Side-chain substitutions in a minibinder designed against MsrB

The target is bacterial peptide methionine sulfoxide reductase MsrB, an enzyme that repairs oxidized methionine in proteins.

Target sequence: MKKIDKPDEYWQEHLTDEQYHICRLRGTELPFSGTLLHHRESGNYLCTCCKTPLFSHQNKYDSGCGWPSFDAPLSADVIRYLPDDSHGMQRTEIRCAACDSHLGHVFEDGPAATTGERYCVNSVSLYFRGDSVS

Starting binder sequence: NLRKKLSAIRQFIEFLIVLYQYLHSALNKLKNGTEEEKKEAREKLEKYRKVFEEGYEKFKKEIQ

Structure prediction before any mutation:
Amino acid sequence: MKKIDKPDEYWQEHLTDEQYHICRLRGTELPFSGTLLHHRESGNYLCTCCKTPLFSHQNKYDSGCGWPSFDAPLSADVIRYLPDDSHGMQRTEIRCAACDSHLGHVFEDGPAATTGERYCVNSVSLYFRGDSVS
Amino acid sequence: NLRKKLSAIRQFIEFLIVLYQYLHSALNKLKNGTEEEKKEAREKLEKYRKVFEEGYEKFKKEIQ
Repeated sequence: MKKIDKPDEYWQEHLTDEQYHICRLRGTELPFSGTLLHHRESGNYLCTCCKTPLFSHQNKYDSGCGWPSFDAPLSADVIRYLPDDSHGMQRTEIRCAACDSHLGHVFEDGPAATTGERYCVNSVSLYFRGDSVS
Repeated sequence: NLRKKLSAIRQFIEFLIVLYQYLHSALNKLKNGTEEEKKEAREKLEKYRKVFEEGYEKFKKEIQ
């Protein structure tokens, strides 16, 4: 997979303030506020920053946590996993593997019937591309 | 079952941690902001109250 290595000034100029805060400064969007939280259309969820495809609608489910949730990415190769011990918690941060955009966290309390994993992702970090608009 | 209830509790704690960050930011603006920023902070606090209620209602249903 190709890496996208841009200086921070590029992202400041090309992202909204909210996108920059969440994607580049590791912010988290307000729970239950994201535009993709209840989104159910057929298609893929791409990285807001670099447009790398990250998740499919087929893996999206309602976890009740207040953020878009997926039980798997399109491929493990598109996600970078990092330990995160902030706020006295042991979590795994997930980032876009191509451009290092912050996406959210992955947990092991997902649906047992599928993967058992919950990729908890900010709507702001994702751009939806429907199957009919390719 | 007990595993679902424990998962719901953990998710609610994570929800509260994030919501607290937003509350803290808005309260700081209410104390230290311009009049325009204070007005915006009051509107945000009302929004955050509604978010808390939604998250709490979902949590209560999951631990019933």

The site on the target consists mostly of loops. One runs from Thr28 to Phe32 and presents the nonpolar side chains of Leu30, Pro31 and Phe32. Others supply Trp67, His87, Met89 and Asp109, while strands contribute Phe107 and Arg118. The binder has 64 residues and meets this surface with two helices.

All structures and changes in binding described here are computed with a model, and none is measured. Each mutant is made from, and compared with, the baseline, meaning the best design up to that point.

1. R10Q, in helix 1, is predicted to leave binding about the same. The binder's Arg10 forms a salt bridge with target Asp109 but also lies near the positive charge of target Arg118, whereas Gln10 makes no lasting contact. Losing an attraction and a repulsion together may roughly cancel. The starting design remains the baseline.

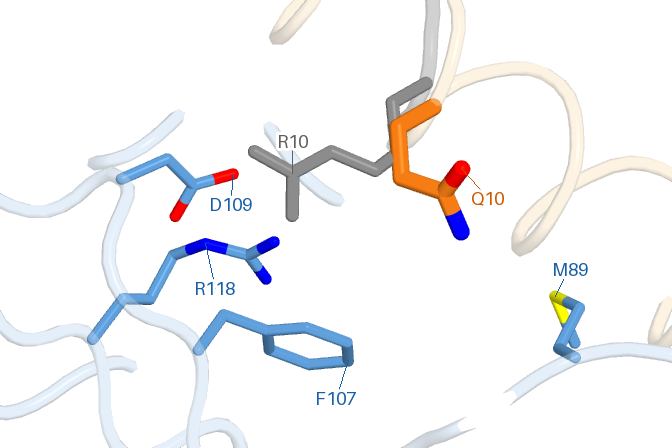
R10Q is shown with target Met89, Phe107, Asp109 and Arg118; in close-ups the old side chain is gray, the new one orange and the target's residues blue. Each close-up shows one of several predicted models, with close polar atoms joined by dashes; the discussion ignores those that don't recur across predictions.

2. Y48H, in helix 2, is computed to be strongly unfavorable. Tyr48 rests against target Leu30, and with histidine in its place the binder cannot be reliably positioned. The smaller, more polar ring probably covers leucine less well, although there are no dependable new contacts to confirm this. Tyr48 stays.

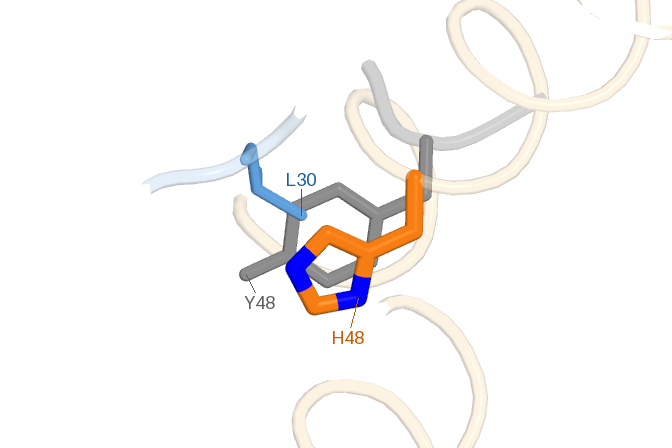
Y48H is shown beside target Leu30.

3. The double mutant E14P and V18A is predicted to bind far more weakly. In helix 1 of the baseline, Glu14 touches target Phe107 and pairs with Arg118, while Val18 sits against target Thr28, Pro31 and Trp67. The mutant's placement is uncertain. Proline may disrupt the helix and alanine may leave a gap, but their effects cannot be separated here. Neither is kept.

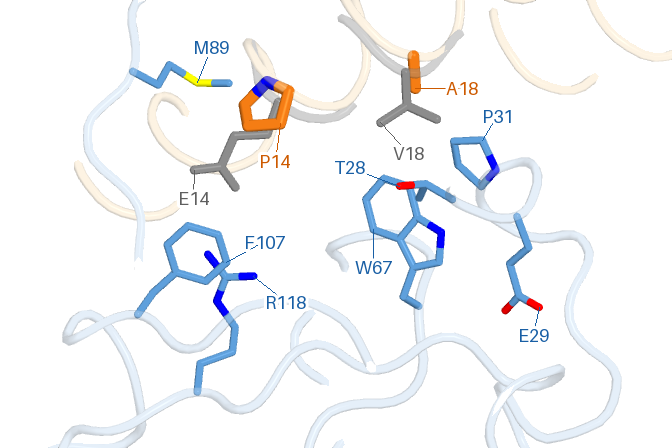
E14P and V18A are overlaid on the baseline's pose, with target Thr28, Glu29, Pro31, Trp67, Met89, Phe107 and Arg118.

4. K58Q, in helix 2, is computed to be favorable. Lys58 lies against target Phe32, whereas Gln58 meets target Gly64. Glycine leaves the loop backbone accessible, and a shorter, neutral side chain may suit that surface better than a charged one. This mutant becomes the baseline.

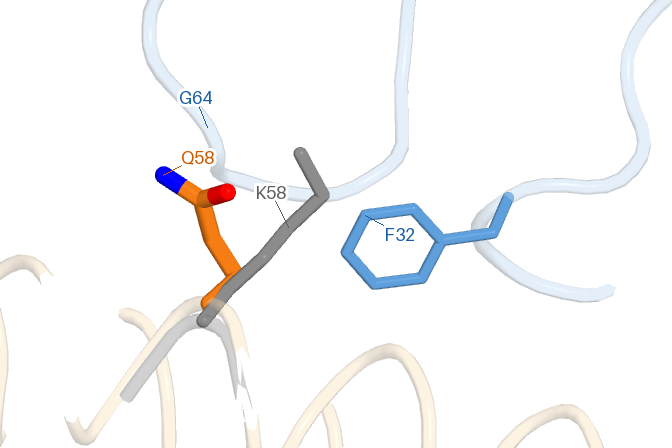
K58Q is shown with target Phe32 and Gly64.

5. N28E makes no appreciable difference to predicted binding. Neither asparagine nor glutamate at this helix 1 position holds a contact with the target, so the added charge presumably has little to act on. The baseline keeps Asn28.

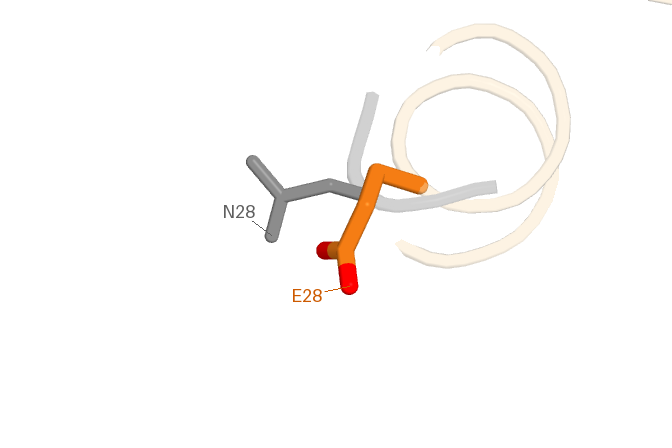
N28E is shown with no target residue near enough to draw.

6. With Q11R and K47E together, the binder is predicted to bind more tightly. In helix 1, Arg11 keeps the packing that Gln11 had against target Arg118 and adds a salt bridge to target Asp109, which loses its hydrogen bond to binder Ser7. In helix 2, Glu47 touches target Leu30 just as Lys47 did. The new salt bridge is a plausible source of the gain, but this mutant cannot apportion the credit. Both substitutions enter the baseline.

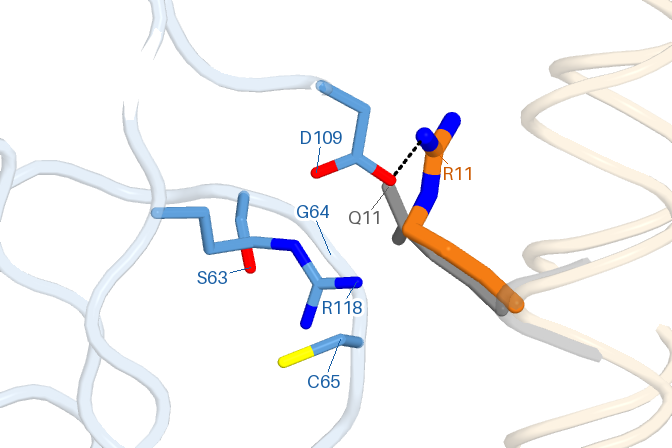
Q11R is shown with target Ser63, Gly64, Cys65, Asp109 and Arg118.

7. Y22N, in helix 1, is computed to be highly unfavorable. Tyr22 hydrogen bonds to the backbone of target Thr28 and Leu30 and lies against Glu29 and Leu30. With asparagine, no trustworthy bound arrangement emerges. Asparagine can also form hydrogen bonds, but it probably lacks the reach and broad surface needed to grip this loop. Tyr22 is retained.

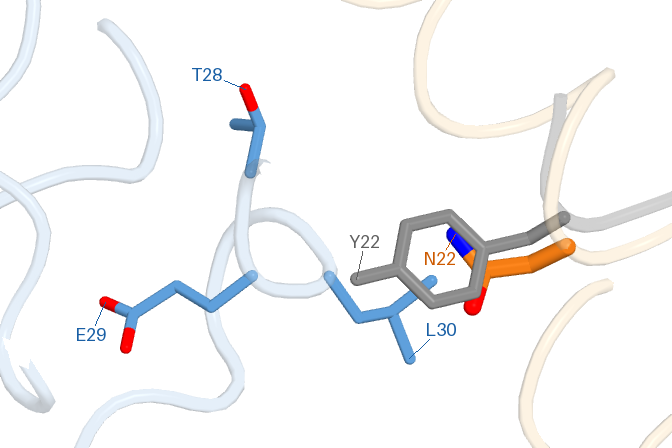
Y22N is shown with target Thr28, Glu29 and Leu30.

8. R11Q and Q58K, which restore two starting residues, give a mutant predicted to bind more weakly. Gln11 still touches target Arg118 but has no salt bridge to Asp109, and binder Ser7 regains its hydrogen bond there. Lys58 contacts target Phe32 as well as Gly64. Since Glu47 is still present, K47E alone appears insufficient to account for the earlier gains. The baseline is unchanged.

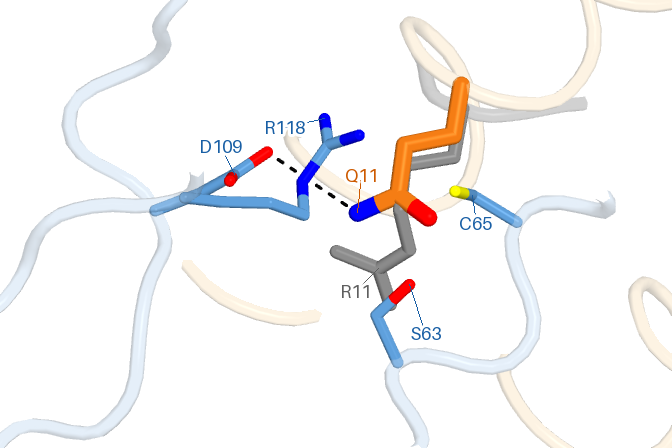
R11Q is shown with target Ser63, Cys65, Asp109 and Arg118.

9. G55A, in helix 2, is computed to be very unfavorable. Gly55 only grazes target Phe32, while alanine presses against it. Binder Val51 then loses its packing with target Leu30 and Pro31, and binder Arg11 loses its salt bridge to Asp109, although the Ser7 hydrogen bond returns. The added methyl group seems to act as a wedge where the helix needs to approach closely. Gly55 stays.

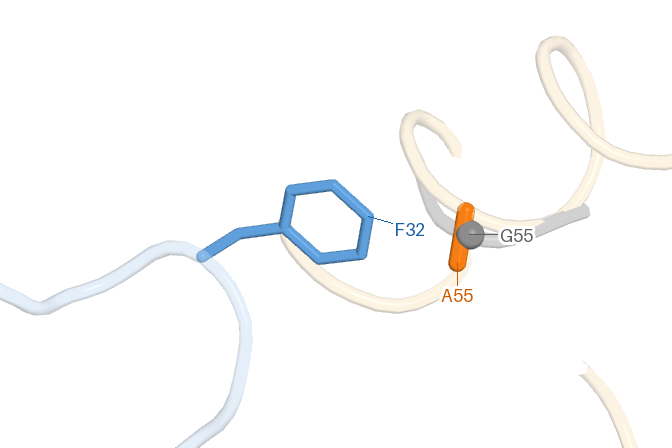
G55A is shown beside target Phe32.

10. The E14I mutant is predicted to bind more tightly. Glu14 contacts target Phe107 and forms a salt bridge with Arg118. Isoleucine gives up that bridge and lies against both Met89 and Phe107, while binder Arg10 gains a hydrogen bond to the backbone of target Gln90. Methionine and phenylalanine offer a nonpolar surface, which probably rewards a hydrocarbon side chain more than a carboxylate that must shed water. Ile14 joins the baseline.

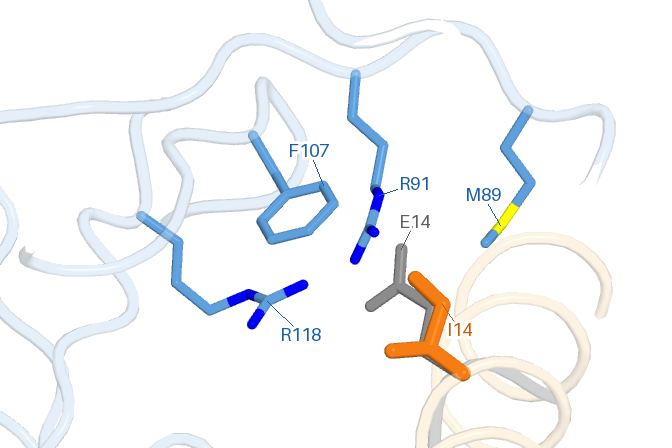
E14I is shown with target Met89, Arg91, Phe107 and Arg118.

11. F15M, in helix 1, is computed to be unfavorable. Phe15 contacts target Pro31 and Phe32, but methionine keeps only Pro31, and the return of binder Ser7's hydrogen bond to Asp109 does not compensate. A flat, rigid ring likely spans these neighbors better than a flexible chain. The baseline keeps Phe15.

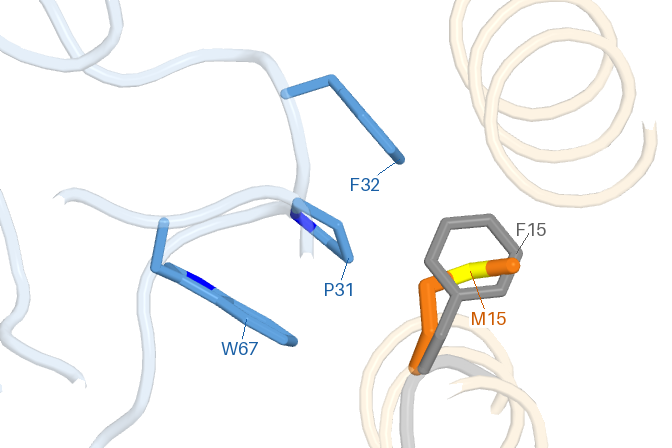
F15M is shown with target Pro31, Phe32 and Trp67.

12. E62Q, near the end of helix 2, is computed to be neutral. Glu62 only brushes target Ser63 and Gly64. Gln62 hydrogen bonds to the Ser63 backbone, and binder Gln58 gains contact with target Phe32. A hydrogen bond at the rim of an interface may do little more than replace one to water. The substitution is not carried forward.

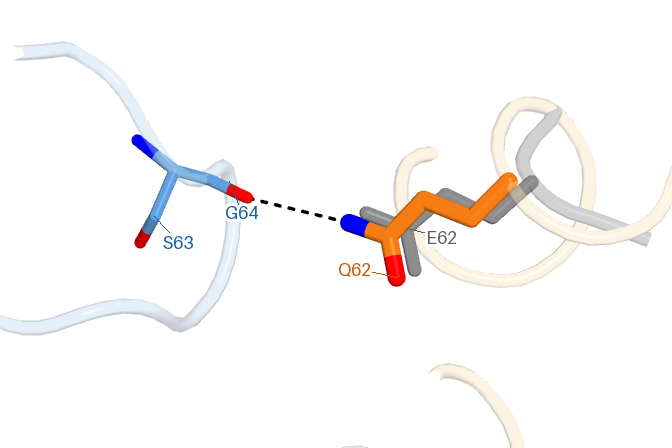
E62Q is shown with target Ser63 and Gly64.

13. Combining L23I with N28D leaves predicted binding essentially unchanged. Neither helix 1 position has a persistent target contact before or after substitution, which is consistent with their tolerance. The baseline stands.

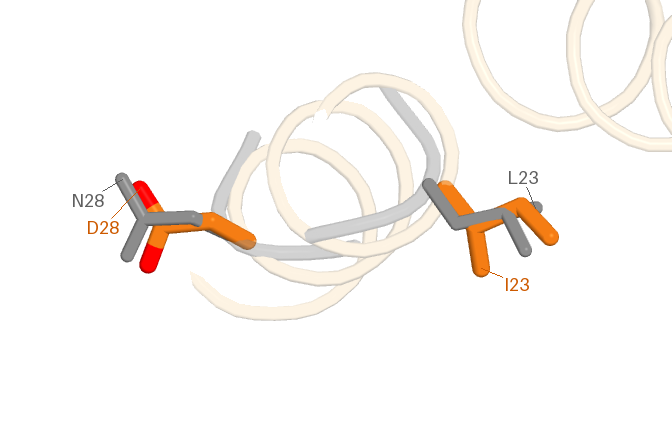
L23I and N28D are shown with no target residue near enough to draw.

14. The E46K mutant is predicted to bind about as well as the baseline. This helix 2 position does not engage the target with either charge. Binder Ser7 regains its hydrogen bond to target Asp109, without evident benefit. Glu46 is retained.

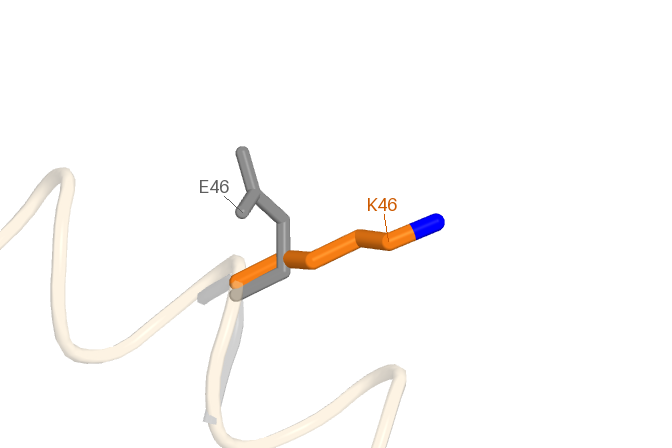
E46K is shown with no target residue close enough to include.

15. Q58W is computed to be strongly unfavorable. Tryptophan keeps glutamine's contact with target Gly64 and extends to Cys65. Binder Arg11 gains packing with Cys65 and a hydrogen bond to the target's Ser63 backbone, and the Ser7 hydrogen bond reappears. These added contacts do not explain the loss, though the bulky ring may be hard to accommodate beside the loop. Gln58 stays.

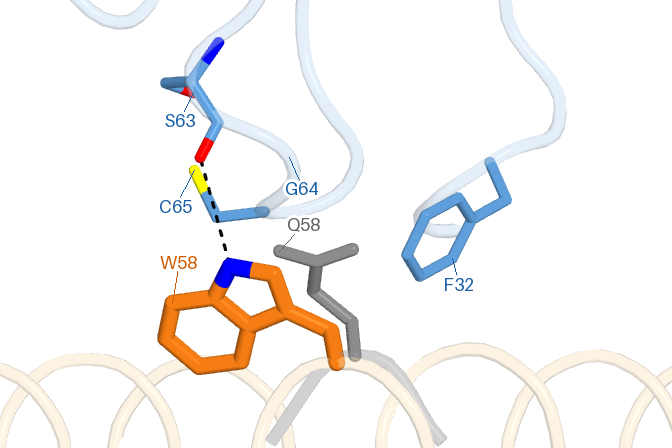
Q58W is shown with target Phe32, Ser63, Gly64 and Cys65.

16. With R11H, the binder is predicted to bind more weakly. Arg11 pairs with target Asp109 and lies against Arg118 despite their like charges. Histidine instead touches target Cys65 and hydrogen bonds to its backbone, leaving Asp109 to binder Ser7. This single substitution supports the value of arginine here, probably because the shorter, mostly neutral histidine cannot replace its salt bridge. Arg11 is kept.

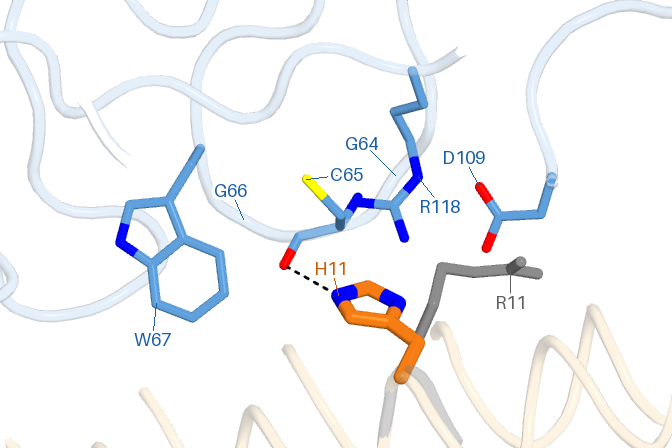
R11H is shown with target Gly64, Cys65, Gly66, Trp67, Asp109 and Arg118.

17. The charge reversal R11E is computed to be unfavorable. Glu11 swaps arginine's relationships, forming a salt bridge with target Arg118 while sitting near the like charge of Asp109. Binder Arg10 leaves the target's Gln90 backbone to pair with Asp109, close to Arg118. The results with glutamine, histidine and glutamate together suggest that position 11 serves best as a partner for Asp109. The baseline is unchanged.

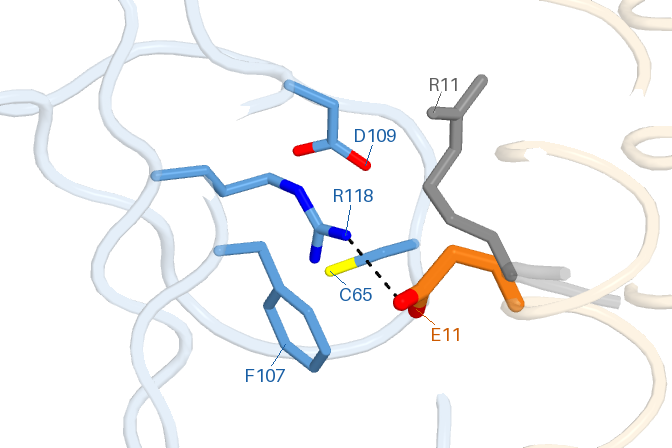
R11E is shown with target Cys65, Phe107, Asp109 and Arg118.

18. The I14P mutant is predicted to bind much more weakly. Isoleucine's packing against target Met89 and Phe107 gives way to glancing contacts with Trp67, Met89 and Arg91. Binder Arg10 loses its hold on target Gln90 and Phe107, although binder Gln21 gains a hydrogen bond to target His87. Proline lacks the backbone hydrogen that a helix uses for bonding, so distortion probably compounds the lost packing. Ile14 stays.

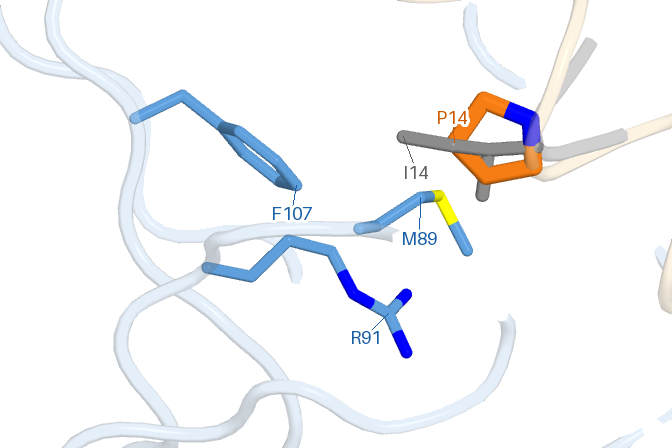
I14P is shown with target Met89, Arg91 and Phe107.

The best design is mutant 10, which carries Q11R, E14I, K47E and K58Q. It is predicted to bind far more tightly than the starting design, and its interface is modelled with confidence.

Final binder sequence: NLRKKLSAIRRFIIFLIVLYQYLHSALNKLKNGTEEEKKEAREKLEEYRKVFEEGYEQFKKEIQ

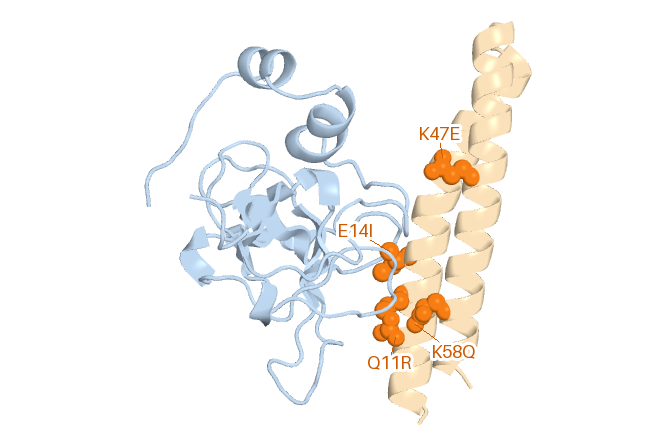
The final complex is shown with the target in pale blue, the binder in pale orange and the side chains that differ from the start as orange spheres.

Against MsrB, the predictions favor a binder that closely covers the target loop from Thr28 to Phe32. Aromatic side chains suit this task at binder positions 15, 22 and 48: Phe15 spans target Pro31 and Phe32, Tyr22 combines packing with backbone hydrogen bonds, and Tyr48 covers target Leu30. Binder Val18 and Val51 also meet this loop, though neither is tested alone, and glycine at position 55 appears to leave room for target Phe32. Elsewhere, the predictions favor a nonpolar isoleucine at position 14 against target Met89 and Phe107, an arginine at 11 that reaches target Asp109, and a modest, neutral glutamine at 58 beside target Gly64.

They disfavor proline at position 14, the smaller or nonaromatic replacements tried at 15, 22 and 48, histidine or glutamate at 11, and added bulk at 55 or 58. The substitutions tried at binder positions 10, 23, 28, 46 and 62 make little computed difference, and an extra contact alone is no assurance of tighter predicted binding.